# A nanobody against a bacterial phage-related protein

The nanobody in this study covers a surface of a bacterial phage-related protein where helices, a strand and loops near the N-terminus meet. Leucines and aromatic rings lie there among polar and charged side chains. All structures and binding effects described here come from computation rather than measurement.

Target sequence: MDAVPLNPERLRKLVWLVDSLDRLTGLPPAVRHKLGFALYQAQIGQKHESAKMLHGFAETVWQVRADDPGGTYRAVYVAQLGEAVYVLHVFQKKATSGIATPQRELDLIRQRLQLARKLAGN

Starting binder: DVQLVESGGGLVQPGGSLRLSCAASESITRYDDMAWYRQGPGEQRELVAVILSFGFLRYADSVKGRFTISRDNAKNMVYLLMSNLRPEDTAVYYCNRVNSGPWGQGTQVTVSS

Co-folded model of the target and the binder:
């Protein structure tokens, strides 16, 4: 994925909440590449075509999915809370769980969204 | 004093190679996107290469395929390996966090026969 031009005036900082960077870098390489590319698109003000809004939040919270035989991996971020893209959570959802985000992951996302609001100067 | 120290510049012939280093005290972290910039004579400072916090690399078109950015988070170092250098690469090179100041003194690279 080297077709996207470098534009320094559009590259926003990522702020990795809690263990989200460690979780992303620990993913299988193909999954990490897909989720990482989606985060890069958010940094340049774009939205990956597979990003979907998570409901139940006042802010627009995005989720991007990447699949592999062991399950679905997700990255959750908010890009409209200030000058940065805040990566709230990265996790695996096992194939046996159905499509809904488990409640415990949603609770973590809510808690980390509050932290992101404080970091953004709110 | 200076939070970012660039080094490794010098005079090199066209086609040559140099490795630039950027040392920071504790002002950068593995969470930061880091970049190399350059400023040629009479030019504005331009972004040359970026290494994103999650490991992705991006390059200006003018240096793609010739330059490689890398980082060593344990040593708080960022590097720029420059290969197949051309006279138009002549500039003062700076490293910094993306969208950040202040700037270090930079390191001069001069490509001349």
């Amino acid at each position: 994925m080297d077709a996207v031009p470098l534009n320094p005036e559009r590259l926003r900082k990522l702020v990795w909440l809690v263990d989200s960077l460690d979780r992303l870098t620990g993913l299988p390489p193909a999954v990490r590449h897909k989720l990482g590319f989606a985060l890069y698109q958010a940094q340049i003000g774009q939205k990956h075509e597979s990003a979907k809004m998570l409901h139940g939040f006042a802010e627009t919270v995005w989720q991007v999915r990447a699949d592999d035989p062991g399950g679905t991996y997700r990255a959750v971020y908010v890009a409209q809370l200030g000058e940065a893209v805040y990566v709230l959570h990265v996790f695996q959802k096992k194939a046996t769980s159905g499509i809904a985000t488990p409640q415990r992951e949603l609770d973590l996302i809510r808690q980390r969204l509050q932290l992101a609001r404080k970091l953004a100067g709110n | 004093d200076v939070q970012l120290v660039e080094s490794g510049g010098g005079l090199v012939q066209p086609g040559g190679s140099l490795r630039l280093s950027c040392a920071a005290s504790e002002s950068i972290t593995r969470y930061d996107d880091m970049a190399w910039y350059r400023q040629g004579p009479g030019e504005q400072r331009e972004l040359v290469a970026v290494i994103l916090s999650f490991g992705f690399l991006r390059y200006a078109d003018s240096v793609k395929g010739r330059f490689t950015i890398s980082r060593d988070n344990a040593k708080n170092m960022v590097y720029l390996l420059m290969s197949n250098l051309r006279p138009e690469d002549t500039a003062v090179y700076y490293c910094n966090r993306v969208n950040s100041g202040p700037w270090g003194q930079g390191t001069q690279v001069t490509v001349s026969s």

The binder's CDR2 loop lies against target W16, L24, F37 and Y40. CDR1 forms a salt bridge with target D22, and CDR3 meets target L11. Each variant is made from the parent sequence, the best design so far. Residues belong to the binder unless marked as the target's.

## 1. D33E, L52I and F56I

D33 hydrogen-bonds to target Q43, L52 rests on target Y40, and F56 covers target H33, G36 and F37. In the presence of these mutations, predicted binding appears greatly diminished. No reliable pose emerges, although each replacement keeps the original charge or hydrophobic character.

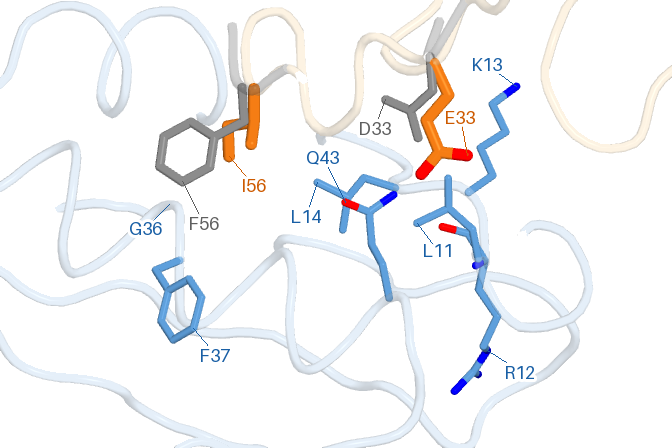
F56I and D33E near target F37 and Q43, with old side chains gray, new ones orange and target residues blue. Throughout, dashed lines are the polar contacts of just the one model drawn; the text counts only contacts that most of the models share.

## 2. L52D, F54L and Y59S

L52 touches target Y40, F54 nestles among target L14, W16, L24, G36 and Y40, and Y59 grazes target L6. Following these mutations, the binder is expected to bind far less tightly. Its placement is uncertain, but adding charge and removing a ring may both disturb nonpolar packing.

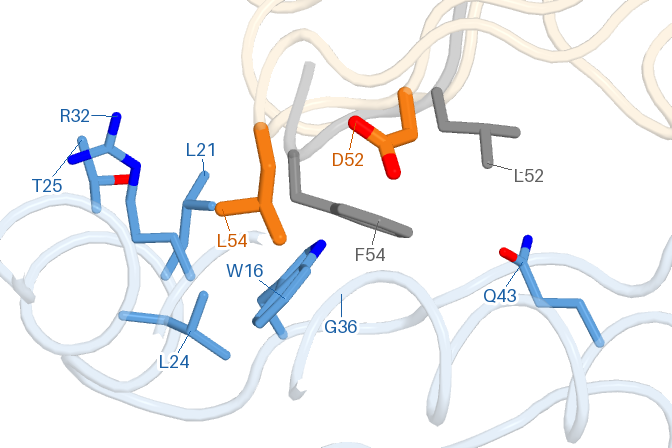
F54L and L52D near target W16, L24 and Q43.

## 3. S53G and F54R

S53 hydrogen-bonds to target W16, part of the patch that F54 occupies. The modelled interface is likely far worse than that of the parent sequence. No dependable pose results. Glycine has no hydroxyl to offer, and arginine's charge may be costly to bury.

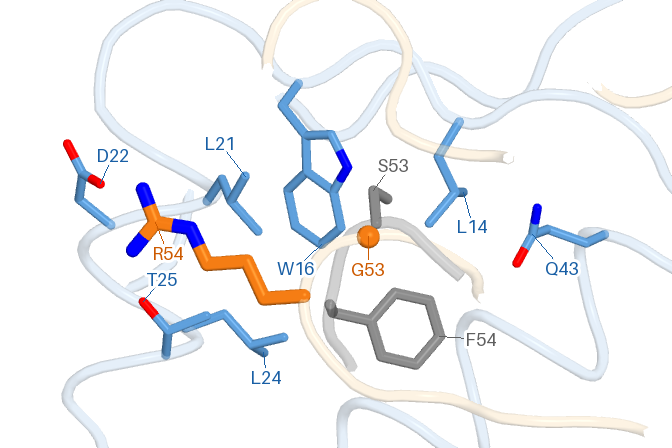
F54R and S53G near target L14, W16 and L24.

## 4. Y31M, D33S and L52M

Y31 lies against target W16 and L21, D33 bonds to target Q43, and L52 meets target Y40. Compared with the parent sequence, this variant is predicted to lose much affinity. Without a settled pose, the loss cannot be traced to a particular contact.

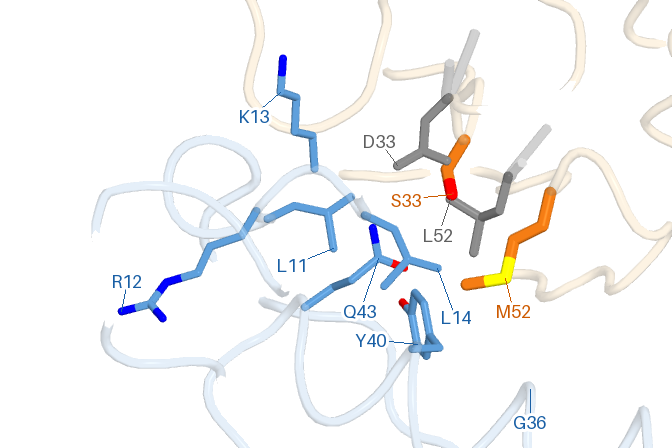
L52M and D33S near target Y40 and Q43.

## 5. F56D and Y59I

F56 covers target H33, G36 and F37, while Y59 skims target L6. With both changed, the computed hold is neither tighter nor looser, and the parent sequence stays. D56 only brushes target H33, and I59 remains marginal, suggesting that the ring at position 56 is dispensable despite its contacts.

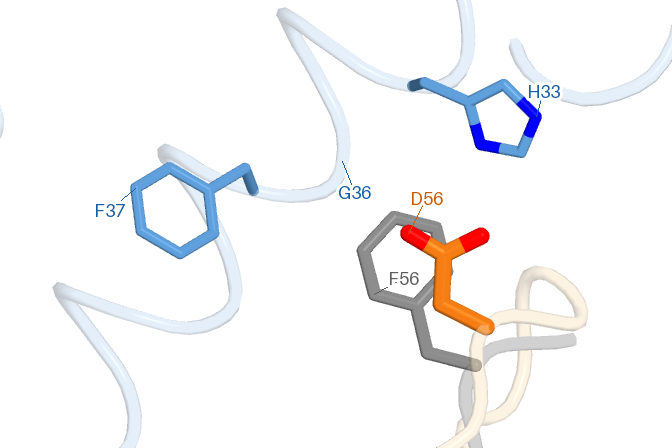
F56D beside target H33, G36 and F37.

## 6. R30W, R58V and V98D

R30 pairs with target D22 and touches target L21, R58 leans on target Y40, and V98 meets target L11. With these mutations present, modelled binding appears much weaker. The pose is unresolved, though losing a salt bridge and placing charge beside a leucine are plausible costs.

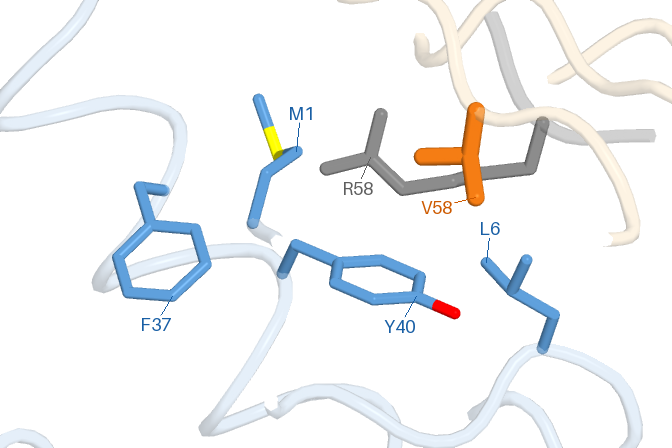
R58V near target L6, F37 and Y40.

## 7. D33P and F56N

D33 bonds to target Q43, and F56 spans target H33, G36 and F37. After these mutations, the binder is expected to bind less tightly.

The pose shifts: P33 meets target L11 and Y40, while N56 grazes target H33 and F37. New contacts, including a hydrogen bond from Y37 to target N7, apparently fail to repay the loss of the R30 salt bridge and of Y31 packing and S53 hydrogen bonding at target W16.

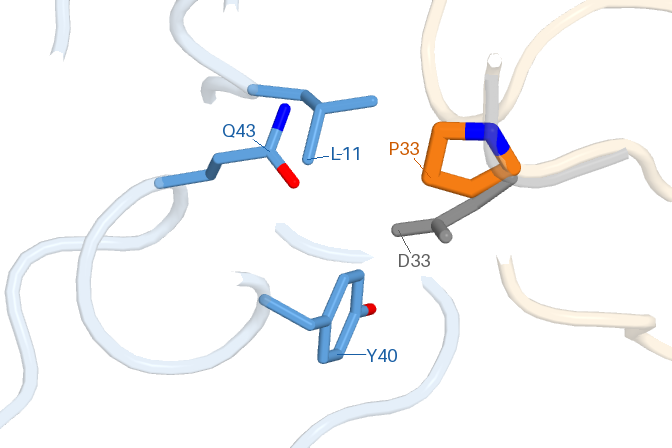
D33P near target L11, Y40 and Q43, with the earlier binder laid onto the variant's pose.

## 8. D33Y, S53N and Y59W

D33 and S53 hydrogen-bond to target Q43 and W16 respectively, and Y59 just reaches target L6. The computed interface is likely much poorer than that of the parent sequence. No trustworthy pose is found. All three side chains grow, so crowding is possible.

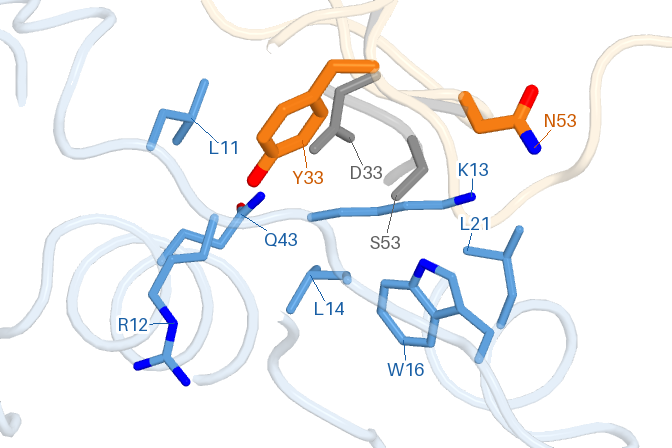
D33Y and S53N near target W16 and Q43.

## 9. D32R, F54L and F56N

D32 grazes target K13, F54 fills the patch around target W16 and L24, and F56 covers target F37. Relative to the parent sequence, these mutations are predicted to reduce affinity sharply. The pose is uncertain. F54L recurs from variant 2, hinting that leucine is too small here, though it is not tested alone.

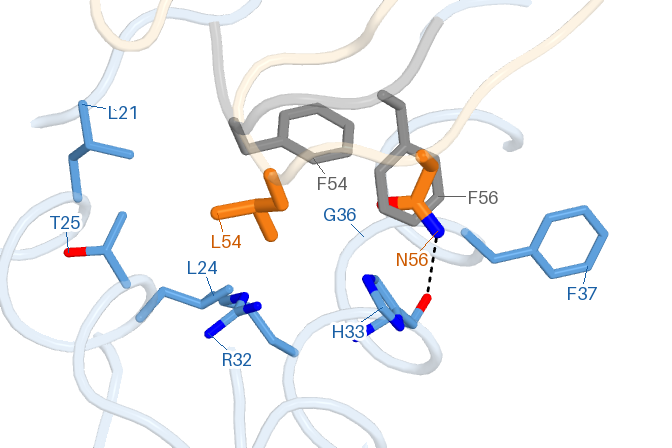
F54L and F56N near target L24, H33 and F37.

## 10. D32G and F56S

D32 lightly touches target K13, and F56 lies over target H33, G36 and F37. The predicted effect of changing both is a far looser hold. No clear pose forms. Since variant 5 tolerates losing the ring, suspicion falls on glycine, which may make CDR1 too flexible.

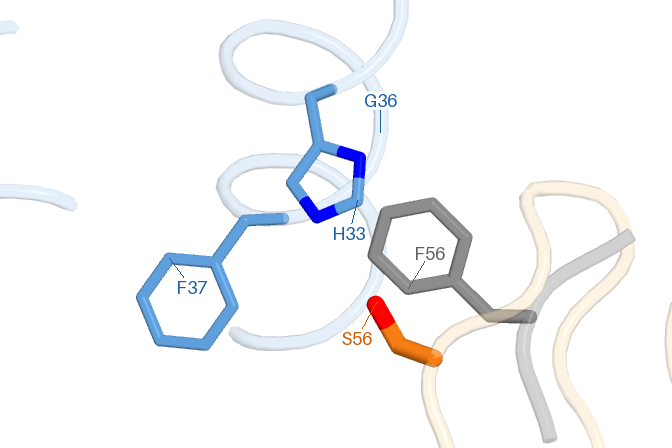
F56S beside target H33, G36 and F37.

## 11. L52V, R58K and V98N

L52 and R58 both press on target Y40, and V98 on target L11. In the presence of these mutations, computed binding appears greatly diminished. The binder cannot be placed reliably, but shorter or more polar side chains may cover these residues poorly.

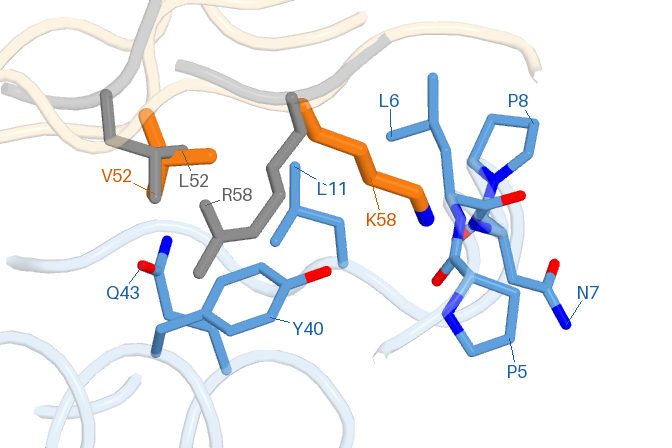
R58K and L52V near target L6, L11 and Y40.

## 12. L52F, F54W and L57K

L52 touches target Y40, F54 sits among target L14, W16, L24, G36 and Y40, and L57 has no lasting contact. Following these mutations, the binder is expected to bind more tightly, and it becomes the parent sequence.

F52 reaches target L11 and Q43 as well as Y40. W54 spreads across target W16, L24, R32, H33, G36 and F37, while K57 makes no steady contact. The larger rings probably fill the surface better, although their contributions cannot be separated.

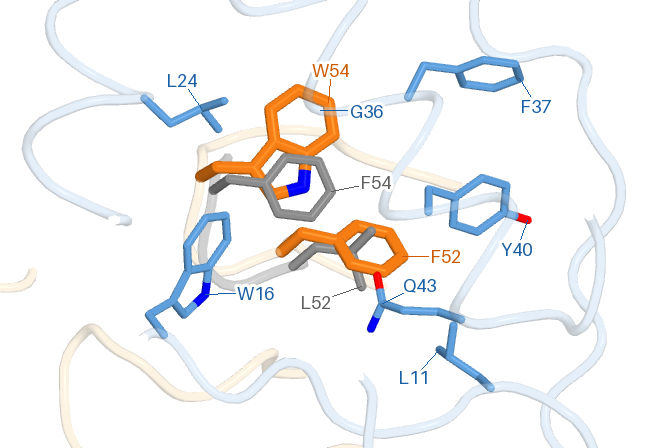
F54W and L52F among target L11, W16, F37 and Y40.

## 13. F56M and Y59R

F56 now contacts target H33, F37 and Y40, and Y59 skims target L6. The modelled interface is likely better than that of the parent sequence, and both mutations carry forward.

M56 packs only against target Y40, and R59 grazes target V4. Flexible methionine may fit more easily beside W54, which already covers target H33 and F37, but the contacts alone do not explain the gain.

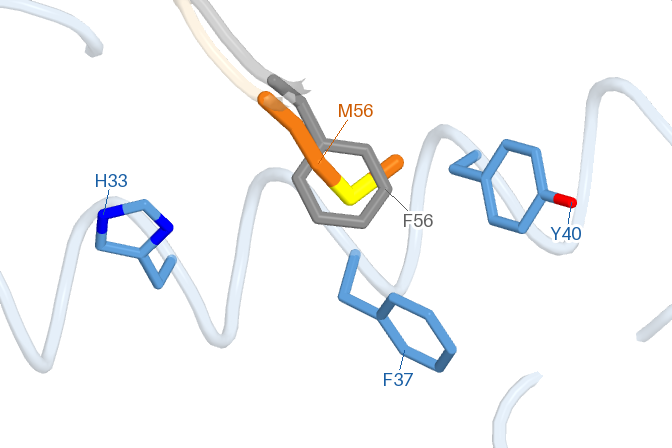
F56M beside target H33, F37 and Y40.

## 14. R30K and D32G

R30 forms the salt bridge with target D22, and D32 brushes target K13. Compared with the parent sequence, this pair is predicted to reduce affinity greatly. No reliable pose remains. Lysine keeps the charge with less reach, while D32G, shared with variant 10, again may unsettle the loop.

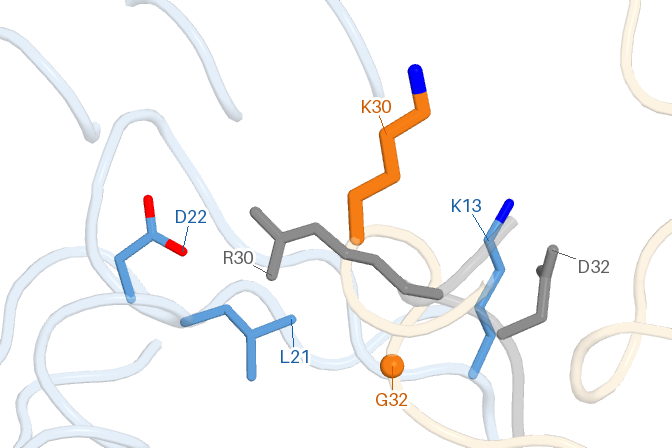
R30K and D32G near target K13, L21 and D22.

## 15. D32F, F52L and N99I

D32 grazes target K13, F52 contacts target L11, Y40 and Q43, and N99 hydrogen-bonds to the backbone of target P8 and L11. With these changed, the computed hold is far looser.

F32 finds no steady partner, L52 retains only target Y40, and I99 barely reaches target L11. Y31 also loses its packing against target W16. Reduced packing and lost hydrogen bonds probably combine.

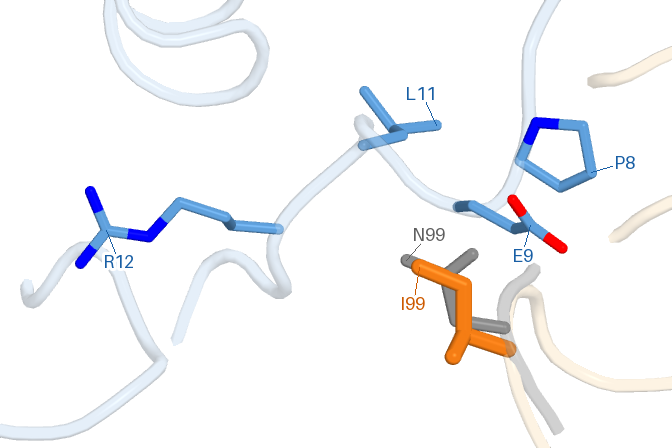
N99I near target P8, E9, L11 and R12.

## 16. Y31H and G101T

Y31 rests on target W16 and L21, while G101 has no stable contact. With these mutations present, predicted binding appears essentially unaffected, and neither is kept. H31 preserves the packing, suggesting that another ring can serve, and T101 stays unengaged. S53 gains contact with target L21, while N99 loses its bond to target P8.

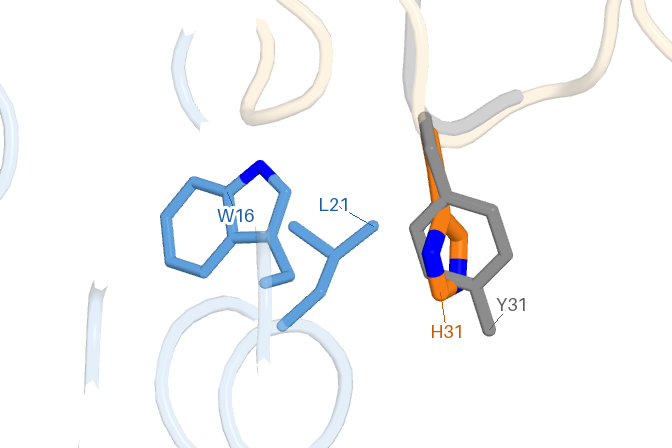
Y31H beside target W16 and L21.

## 17. M56F and N99S

M56 touches target Y40, and N99 bonds to the backbone of target P8 and L11. Following these mutations, the binder is expected to bind less tightly. F56 returns to target H33 and F37, and S99 bonds only to target L11. Either serine's shorter reach or the restored ring could be responsible.

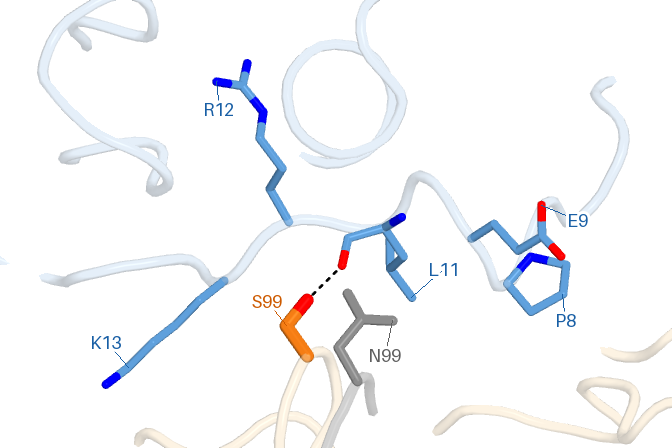
N99S near target P8, L11 and K13.

## The final design and what the target favors

Variant 13 is the best design, carrying L52F, F54W, F56M, L57K and Y59R. It is predicted to bind far better than the starting binder, with moderate confidence in the modelled interface.

Final binder: DVQLVESGGGLVQPGGSLRLSCAASESITRYDDMAWYRQGPGEQRELVAVIFSWGMKRRADSVKGRFTISRDNAKNMVYLLMSNLRPEDTAVYYCNRVNSGPWGQGTQVTVSS

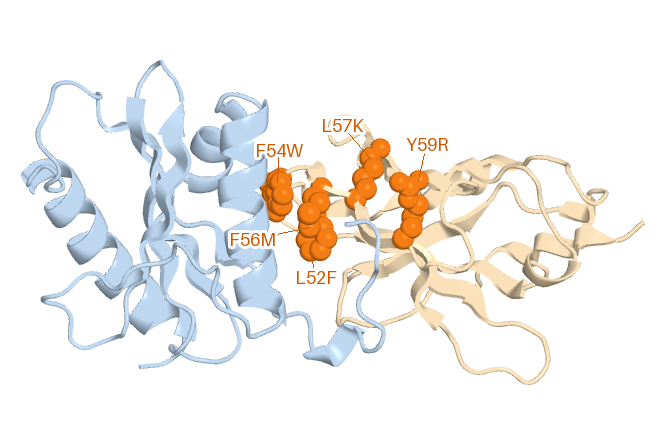
The final complex, with the target pale blue, the binder pale orange and mutated side chains as orange spheres.

The predictions favor large aromatics in CDR2: phenylalanine at 52 against target L11, Y40 and Q43, and tryptophan at 54 across the patch bounded by target W16, L24 and F37. Position 56 needs no ring, and in the best design its methionine joins R58 on target Y40. Tyrosine or histidine at 31 covers target W16 and L21, and V98 adds nonpolar contact with target L11.

Around this core, the favored design keeps its polar links: R30 to target D22, D33 to target Q43, S53 to target W16, and N99 to the target backbone. The predictions disfavor variants that replace these residues, put small or charged side chains at 52 or 54, or alter D32 despite its slight contact. Because every variant combines mutations, these preferences are inferred from combinations rather than established for single positions.